Nanobody variants against an anti-sigma factor antagonist

The target is an anti-sigma factor antagonist from Betaproteobacteria. The site lies mostly on its helices and extends onto nearby loops.

Target sequence: MELQPLATEHATILRPEGRIDHTHADAFKQALDSHLGDCKAGGCRLVIDLGGVTYISSIGLRALMLAIKQVKAQGGRMVLAGMTPLVLEVFKISRFDMLFEIFPDQDAALAALAAA

Starting nanobody (VHH) sequence: EVQLVESGGGVVQPGGSLRLSCAASGFTYSVLADHWVRQAPGKGPEWVSSIWLLAGFELYADSVKGRFTISRDNSKNTLYLQMNSLRPEDTALYYCARTVIDDSPDAEGLTVKLYSSQGTLVTVSS

Modelled complex:
Amino acid sequence: MELQPLATEHATILRPEGRIDHTHADAFKQALDSHLGDCKAGGCRLVIDLGGVTYISSIGLRALMLAIKQVKAQGGRMVLAGMTPLVLEVFKISRFDMLFEIFPDQDAALAALAAA
Amino acid sequence: EVQLVESGGGVVQPGGSLRLSCAASGFTYSVLADHWVRQAPGKGPEWVSSIWLLAGFELYADSVKGRFTISRDNSKNTLYLQMNSLRPEDTALYYCARTVIDDSPDAEGLTVKLYSSQGTLVTVSS
Repeated sequence: MELQPLATEHATILRPEGRIDHTHADAFKQALDSHLGDCKAGGCRLVIDLGGVTYISSIGLRALMLAIKQVKAQGGRMVLAGMTPLVLEVFKISRFDMLFEIFPDQDAALAALAAA
Repeated sequence: EVQLVESGGGVVQPGGSLRLSCAASGFTYSVLADHWVRQAPGKGPEWVSSIWLLAGFELYADSVKGRFTISRDNSKNTLYLQMNSLRPEDTALYYCARTVIDDSPDAEGLTVKLYSSQGTLVTVSS
């Protein structure tokens, strides 16, 4: 899984690609964890662009949940953007949309972070 | 066969307590979340509480926060809602729901499903 950070004025953007399945979830979690420490009050904000994610397992969902739990505990902000309709349906049916701020794309997410 | 069967409803005075149970059976897919939902007479469904055991999240509607507690006993495959300090406005049909995902290693697409129980009536009145 490629996870190239893109720094912007208001946030660091991470854009995972492909399947976050049982074989890739650990790599996804490790890549995510390497950016969480700076995601605190007064620190870097994260945008996770899921537009390249075609499949996400329960283990991949767990990685996102643990990440937002840590970010909230640190007073930081992590938002999700760009989900495909299929992945978004999973989030809505399971009420994961209650745990995350979700935006239709990166531009909407960055605009929201700029206003804060 | 997949089933969610709730129990524990009844009539209680304001300030009283009830504990609802929701026994699950027949589920083979991974459980993402369990939920409690209520529907008061003449109103639409209102979300009450959810539990995401994968990462230890529990959330509550503002109207019940501090009074209700969601929990799950995995050994009995049973979801609970402990309702304390009950008010007349808590009167509703309460039902549980479960969201599951087929995340088997060979799954090519995402299959997510929501199952709901029939409901148990809670009446809070003098």

All structures and shifts in binding described here are computed from modelled interfaces, not measured. Residues are numbered sequentially along each chain, not by an antibody scheme. Every change is in the binder, and each variant is built on and compared with the reference, the best design so far.

Binder A33 grazes target S94, and binder F57 rests on target M65, I68, K69 and L99. If we introduce A33→S/F57→W, does predicted binding go down? No, it holds about steady, and the reference stays. The serine hydrogen-bonds to the backbone of S94 and the tryptophan trades M65 for target K72, with no evident net benefit.

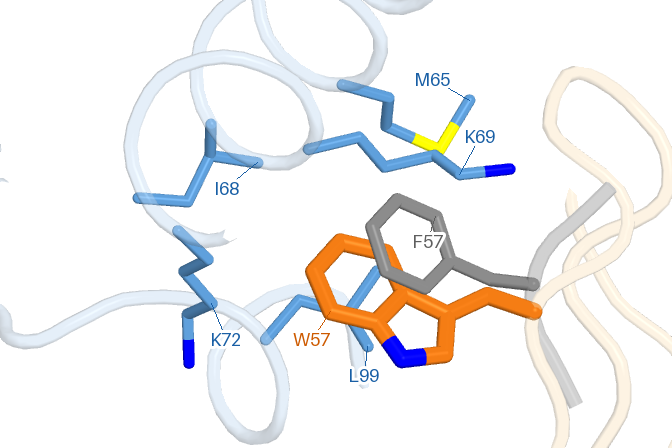
F57→W beside target M65, I68, K69, K72 and L99, with the old side chain gray, the new one orange and target residues blue. Only one of the repeated predictions is pictured each time, with dashes for its possible hydrogen bonds; the text counts only contacts that most of the models share.

Binder L32 sits against target S58, L61, S94 and F96. What happens with L32→N? Predicted binding gets far weaker. No reliable placement of the binder emerges, but a polar amide probably suits this partly greasy patch poorly.

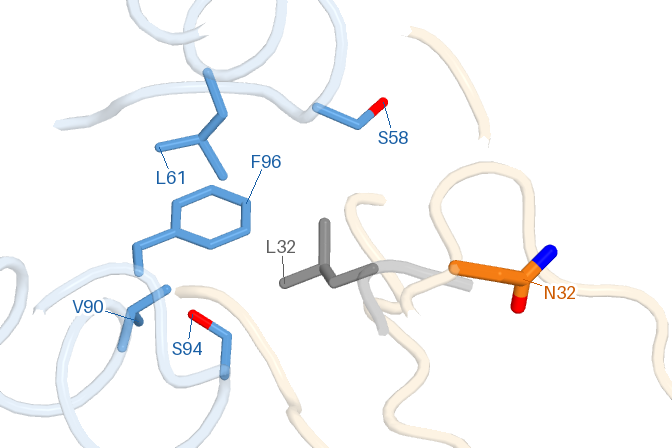
L32→N with target S58, L61, V90, S94 and F96.

Binder D102 only brushes target Y55. How does D102→G alter recognition? Modelled recognition worsens greatly, and the binder's position becomes uncertain. So faint a contact does not explain this; glycine may make the loop too flexible.

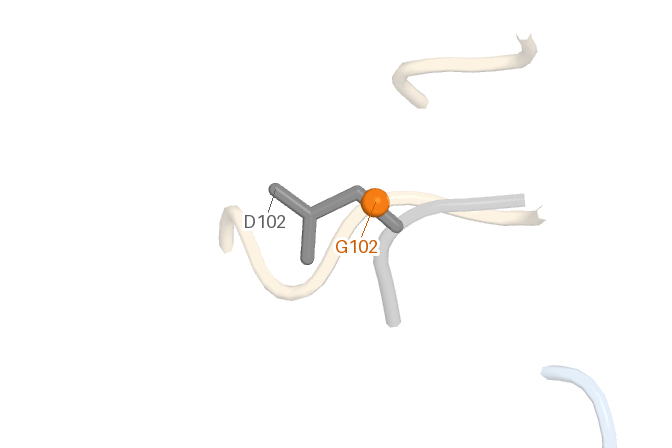
D102→G, with no target residue near enough to draw.

Binder I101 lightly meets target I56, S58 and V90, and binder A107 grazes target R19 and Y55. Does I101→L/A107→V improve affinity? Yes, predicted affinity improves, and this variant becomes the reference. The leucine settles against target S57, S58 and V90, the valine stays peripheral, and binder V112 gains target E89. Leucine's shape may fit better, though neither change is tested alone.

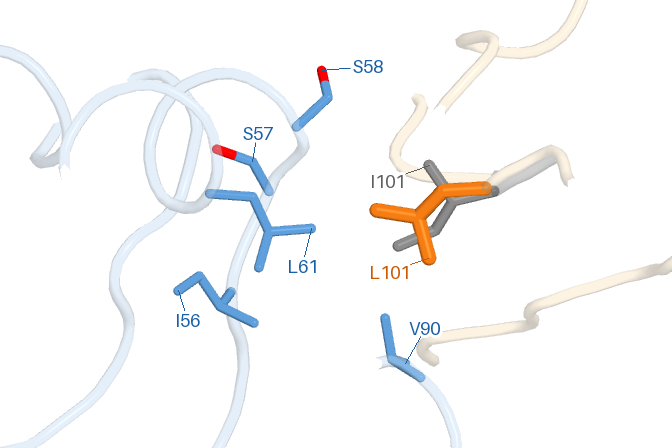
I101→L with target I56, S57, S58, L61 and V90.

Binder W52 covers target R95, F96, M98 and L99 and hydrogen-bonds to the backbone of target S94. If we introduce W52→D, does binding go down? No, it is predicted to go up, and the change joins the reference. The aspartate touches just target M65 and F96, but binder H35 gains target S94, and binder L54 gains target L61 and F96. Removing the bulky ring probably lets these neighbours sit closer.

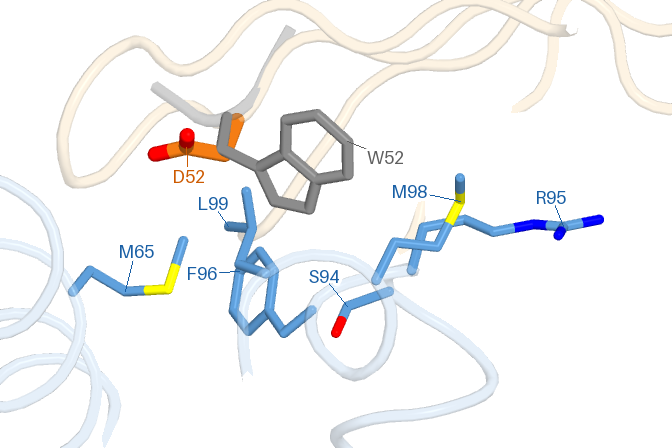
W52→D with target M65, S94, R95, F96, M98 and L99.

Binder F57 lies on target M65, I68, K69 and L99, while binder E108 bonds through its backbone to target R19. What happens with F57→A/E108→Q? Computed binding gets much weaker. The alanine hardly reaches L99, the glutamine only grazes R19, and binder D103 loses its backbone bond to target Y55. Losing the ring's nonpolar surface is a plausible cause, but either change may contribute.

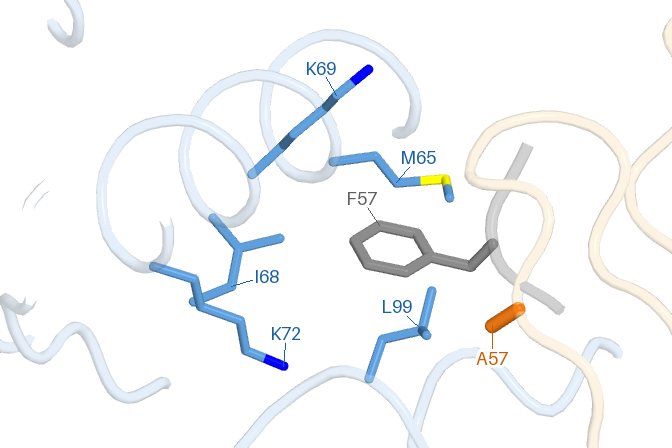
F57→A with target M65, I68, K69, K72 and L99.

Binder L32 contacts target L61, S94 and F96, and binder D52 contacts target M65 and F96. How does L32→Y/D52→L alter recognition? It worsens sharply in the prediction. The tyrosine merely brushes F96, the new leucine meets F96 and target L99, and binder H35 and L54 lose target S94 and L61, respectively. Added bulk at either position may unseat the binder.

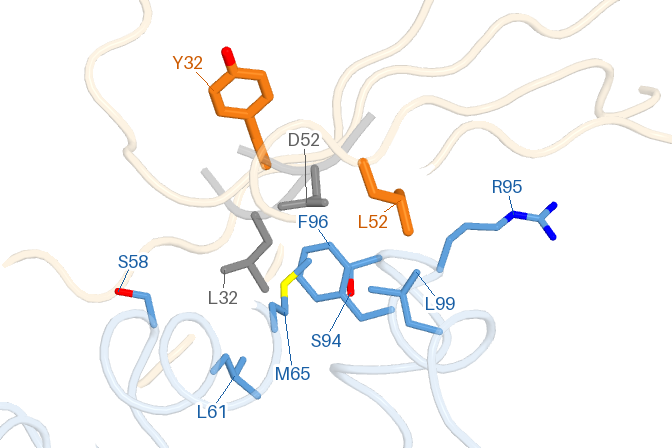
L32→Y/D52→L with target S58, L61, M65, S94, R95, F96 and L99.

Binder T99 touches target I93 and S94 and hydrogen-bonds to the backbone of I93, a residue that binder L114 grazes. Does T99→I/L114→Q improve affinity? No, predicted affinity is about steady, and neither change is kept. The isoleucine retains only the I93 packing, and the glutamine remains marginal. Binder H35 now bonds to the I93 backbone, perhaps compensating for the lost hydroxyl.

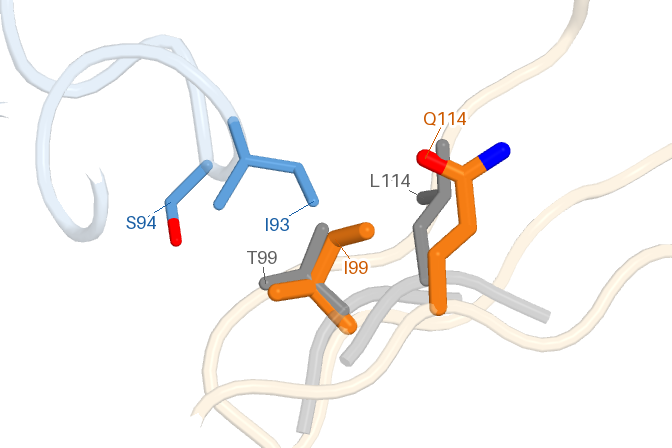
T99→I/L114→Q with target I93 and S94.

If we instead introduce T99→Y at that same contact with target I93 and S94, does binding go down? Yes, predicted binding drops steeply. The tyrosine touches I93 without the hydrogen bond, while binder S30, L32 and L101 lose target S58, L61 and V90, respectively. Since the isoleucine variant tolerates losing that bond, size is the likelier problem.

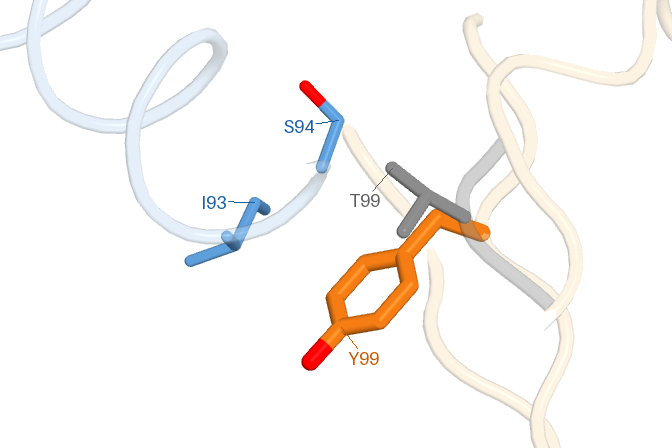
T99→Y with target I93 and S94.

Binder L54 nestles against target L61, R62, M65 and F96, its backbone bonding to R62, and binder P105 skims target H22. What happens with L54→D/P105→T? Predicted binding gets weaker. The aspartate forms a salt bridge with R62 but gives up the other partners, and the threonine makes no lasting contact. Binder D106 also nears the like-charged target D21. The salt bridge apparently cannot offset these costs.

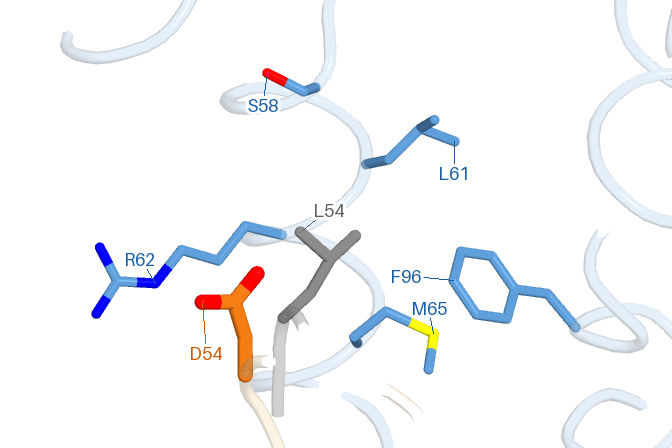
L54→D with target S58, L61, R62, M65 and F96.

Binder D103 touches target H22 and S57, hydrogen-bonds to the side chain and backbone of target S58, and bonds through its own backbone to target H22 and Y55. How does D103→I alter recognition? Modelled recognition is far worse, with no dependable bound arrangement. Isoleucine's side chain cannot accept hydrogen bonds, so a polar anchor is probably lost.

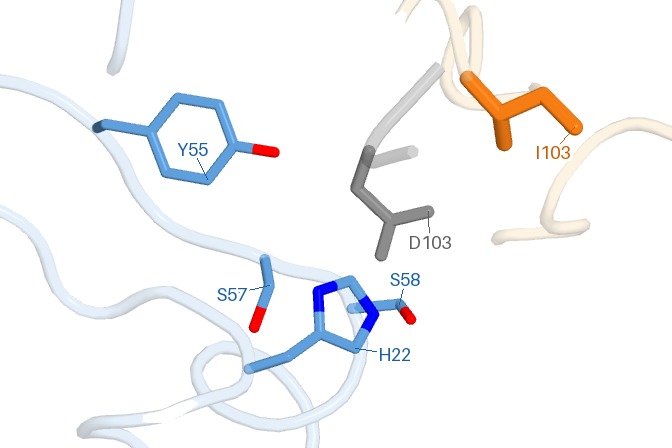
D103→I, laid onto the reference's pose, with target H22, Y55, S57 and S58.

The backbone of binder V107 hydrogen-bonds to target R19 in the reference. Does V107→S improve affinity? No, expected affinity is roughly level, so valine stays. The serine has no consistent target contact, suggesting that this bond matters little.

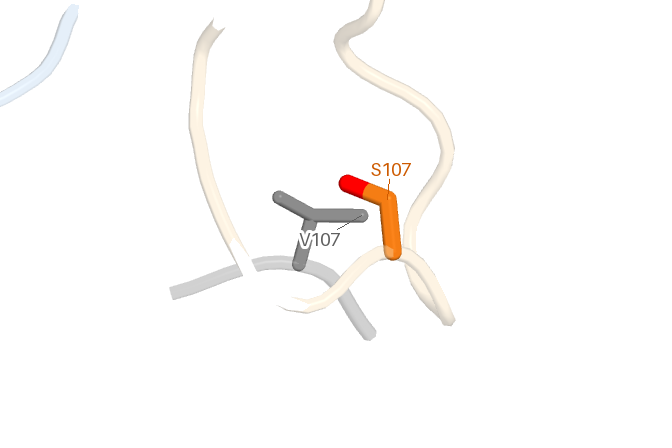
V107→S, with no target residue near enough to draw.

Binder G109 just reaches target Y55. If we introduce G109→V, does binding go down? No, computed binding holds about steady, and glycine is retained. The valine skims target L86 while binder L110 loses L86 and target V90, so this stretch seems to tolerate some rearrangement.

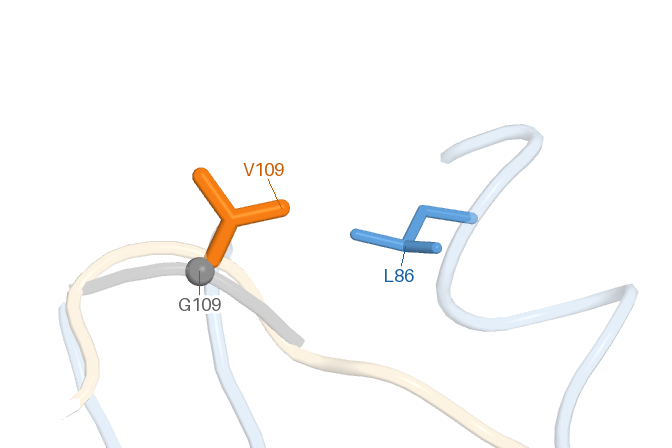
G109→V with target L86.

Binder D52 meets target M65 and F96, and binder L101 rests on target S57, S58 and V90. What happens with D52→E/L101→D? Predicted binding gets far weaker. The glutamate keeps both partners, whereas the aspartate hydrogen-bonds to S58 but leaves S57 and V90. Binder L32 also loses target L61 and S94. Burying a charge at 101 may be costly, though its effect is not isolated.

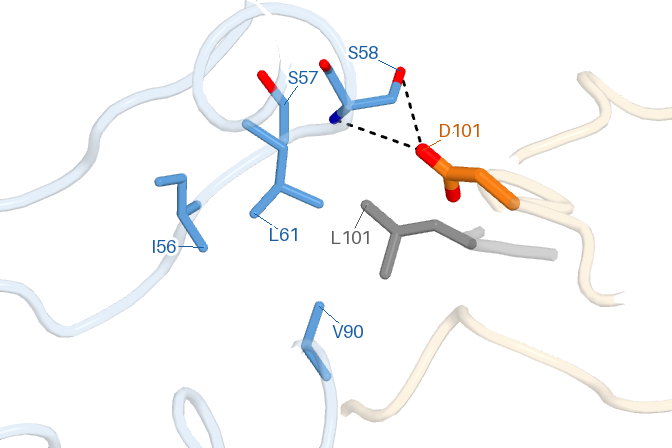
L101→D with target I56, S57, S58, L61 and V90.

Binder S30 hydrogen-bonds to target S58, and binder A33 brushes target S94 and F96. How does S30→D/A33→G alter recognition? It is predicted to worsen greatly. The aspartate still bonds to S58, but the glycine makes no stable contact. Binder H35 loses target R95, and binder T99 loses target S94 and its bond to target I93. The added charge, a looser backbone or both could be responsible.

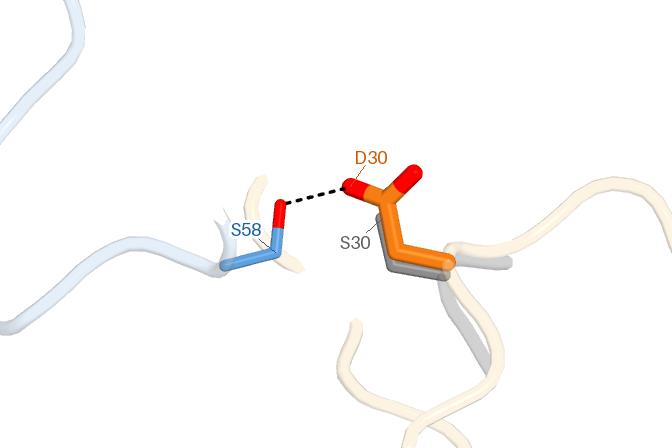
S30→D with target S58.

Binder L54 spans target L61, R62, M65 and F96. Does L54→E improve affinity? No, predicted affinity drops. The glutamate keeps R62 and M65 but loses L61, F96 and the backbone bond to R62. Together with the aspartate variant, this suggests that nonpolar packing matters more here than matching the arginine's charge.

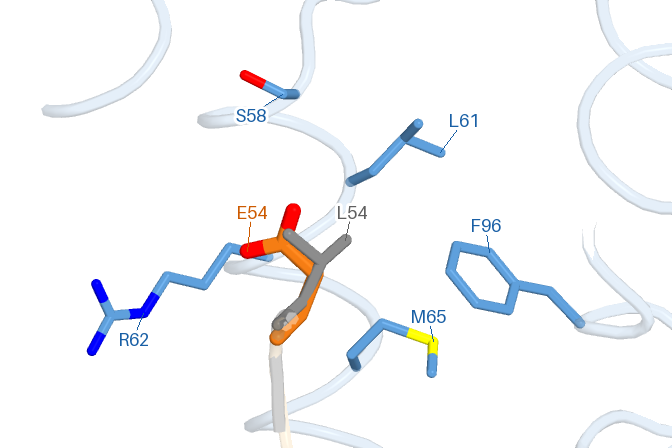
L54→E with target S58, L61, R62, M65 and F96.

Binder D52 lies against target M65 and F96, and binder S104 grazes target Y55. If we introduce D52→R/S104→F, does binding go down? Yes, computed binding falls a long way, and no trustworthy complex emerges. Either large side chain might crowd the interface, and the arginine might also repel target R95.

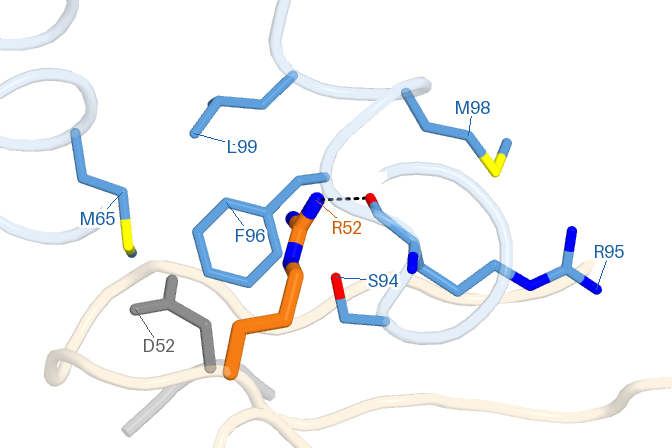
D52→R with target M65, S94, R95, F96, M98 and L99.

Binder S30 and D103 both hydrogen-bond to target S58, and D103 also engages target H22, Y55 and S57. What happens with S30→Y/D103→H? Predicted binding gets weaker. The tyrosine leans on S58, while the histidine bonds to Y55 and touches S57. Neither hydrogen-bonds to S58, which may explain the decline.

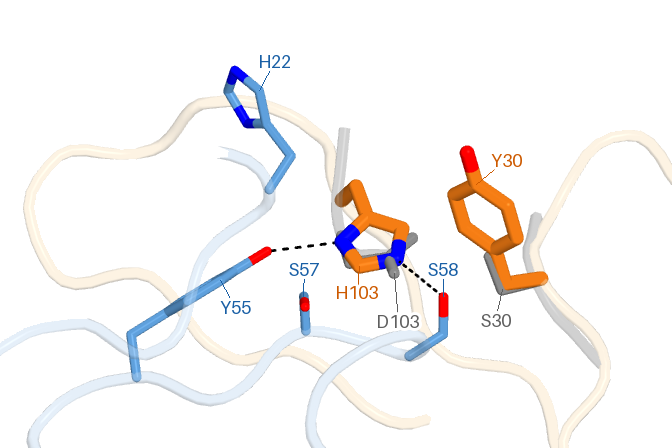
S30→Y/D103→H with target H22, Y55, S57 and S58.

The best design overall carries W52→D/I101→L/A107→V. It is predicted to bind far better than the start, and its interface is modelled with confidence.

Final sequence: EVQLVESGGGVVQPGGSLRLSCAASGFTYSVLADHWVRQAPGKGPEWVSSIDLLAGFELYADSVKGRFTISRDNSKNTLYLQMNSLRPEDTALYYCARTVLDDSPDVEGLTVKLYSSQGTLVTVSS

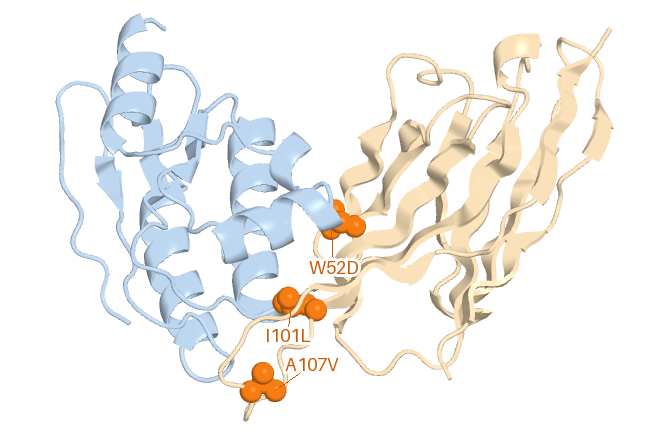
The whole final complex, with the target pale blue, the binder pale orange and the side chains from W52→D/I101→L/A107→V as orange spheres.

The predictions favor a binder that covers this target's nonpolar surface with well-fitting side chains: leucines at 32 and 54 against target L61 and F96, an aromatic ring at 57 against target I68, K69 and L99, and leucine at 101 against target V90. They also favor hydrogen bonds to target S58, chiefly from binder D103 and perhaps from S30, along with aspartate over tryptophan at 52 and a modest side chain such as threonine or isoleucine at 99. The preferences at 30, 57 and 101 rest on paired changes and are less certain.

Binder positions 107, 109 and 114 appear more forgiving. The predictions argue against asparagine at 32, acidic residues at 54, bulky rings at 52 or 99, glycine at 102 and a nonpolar replacement at 103.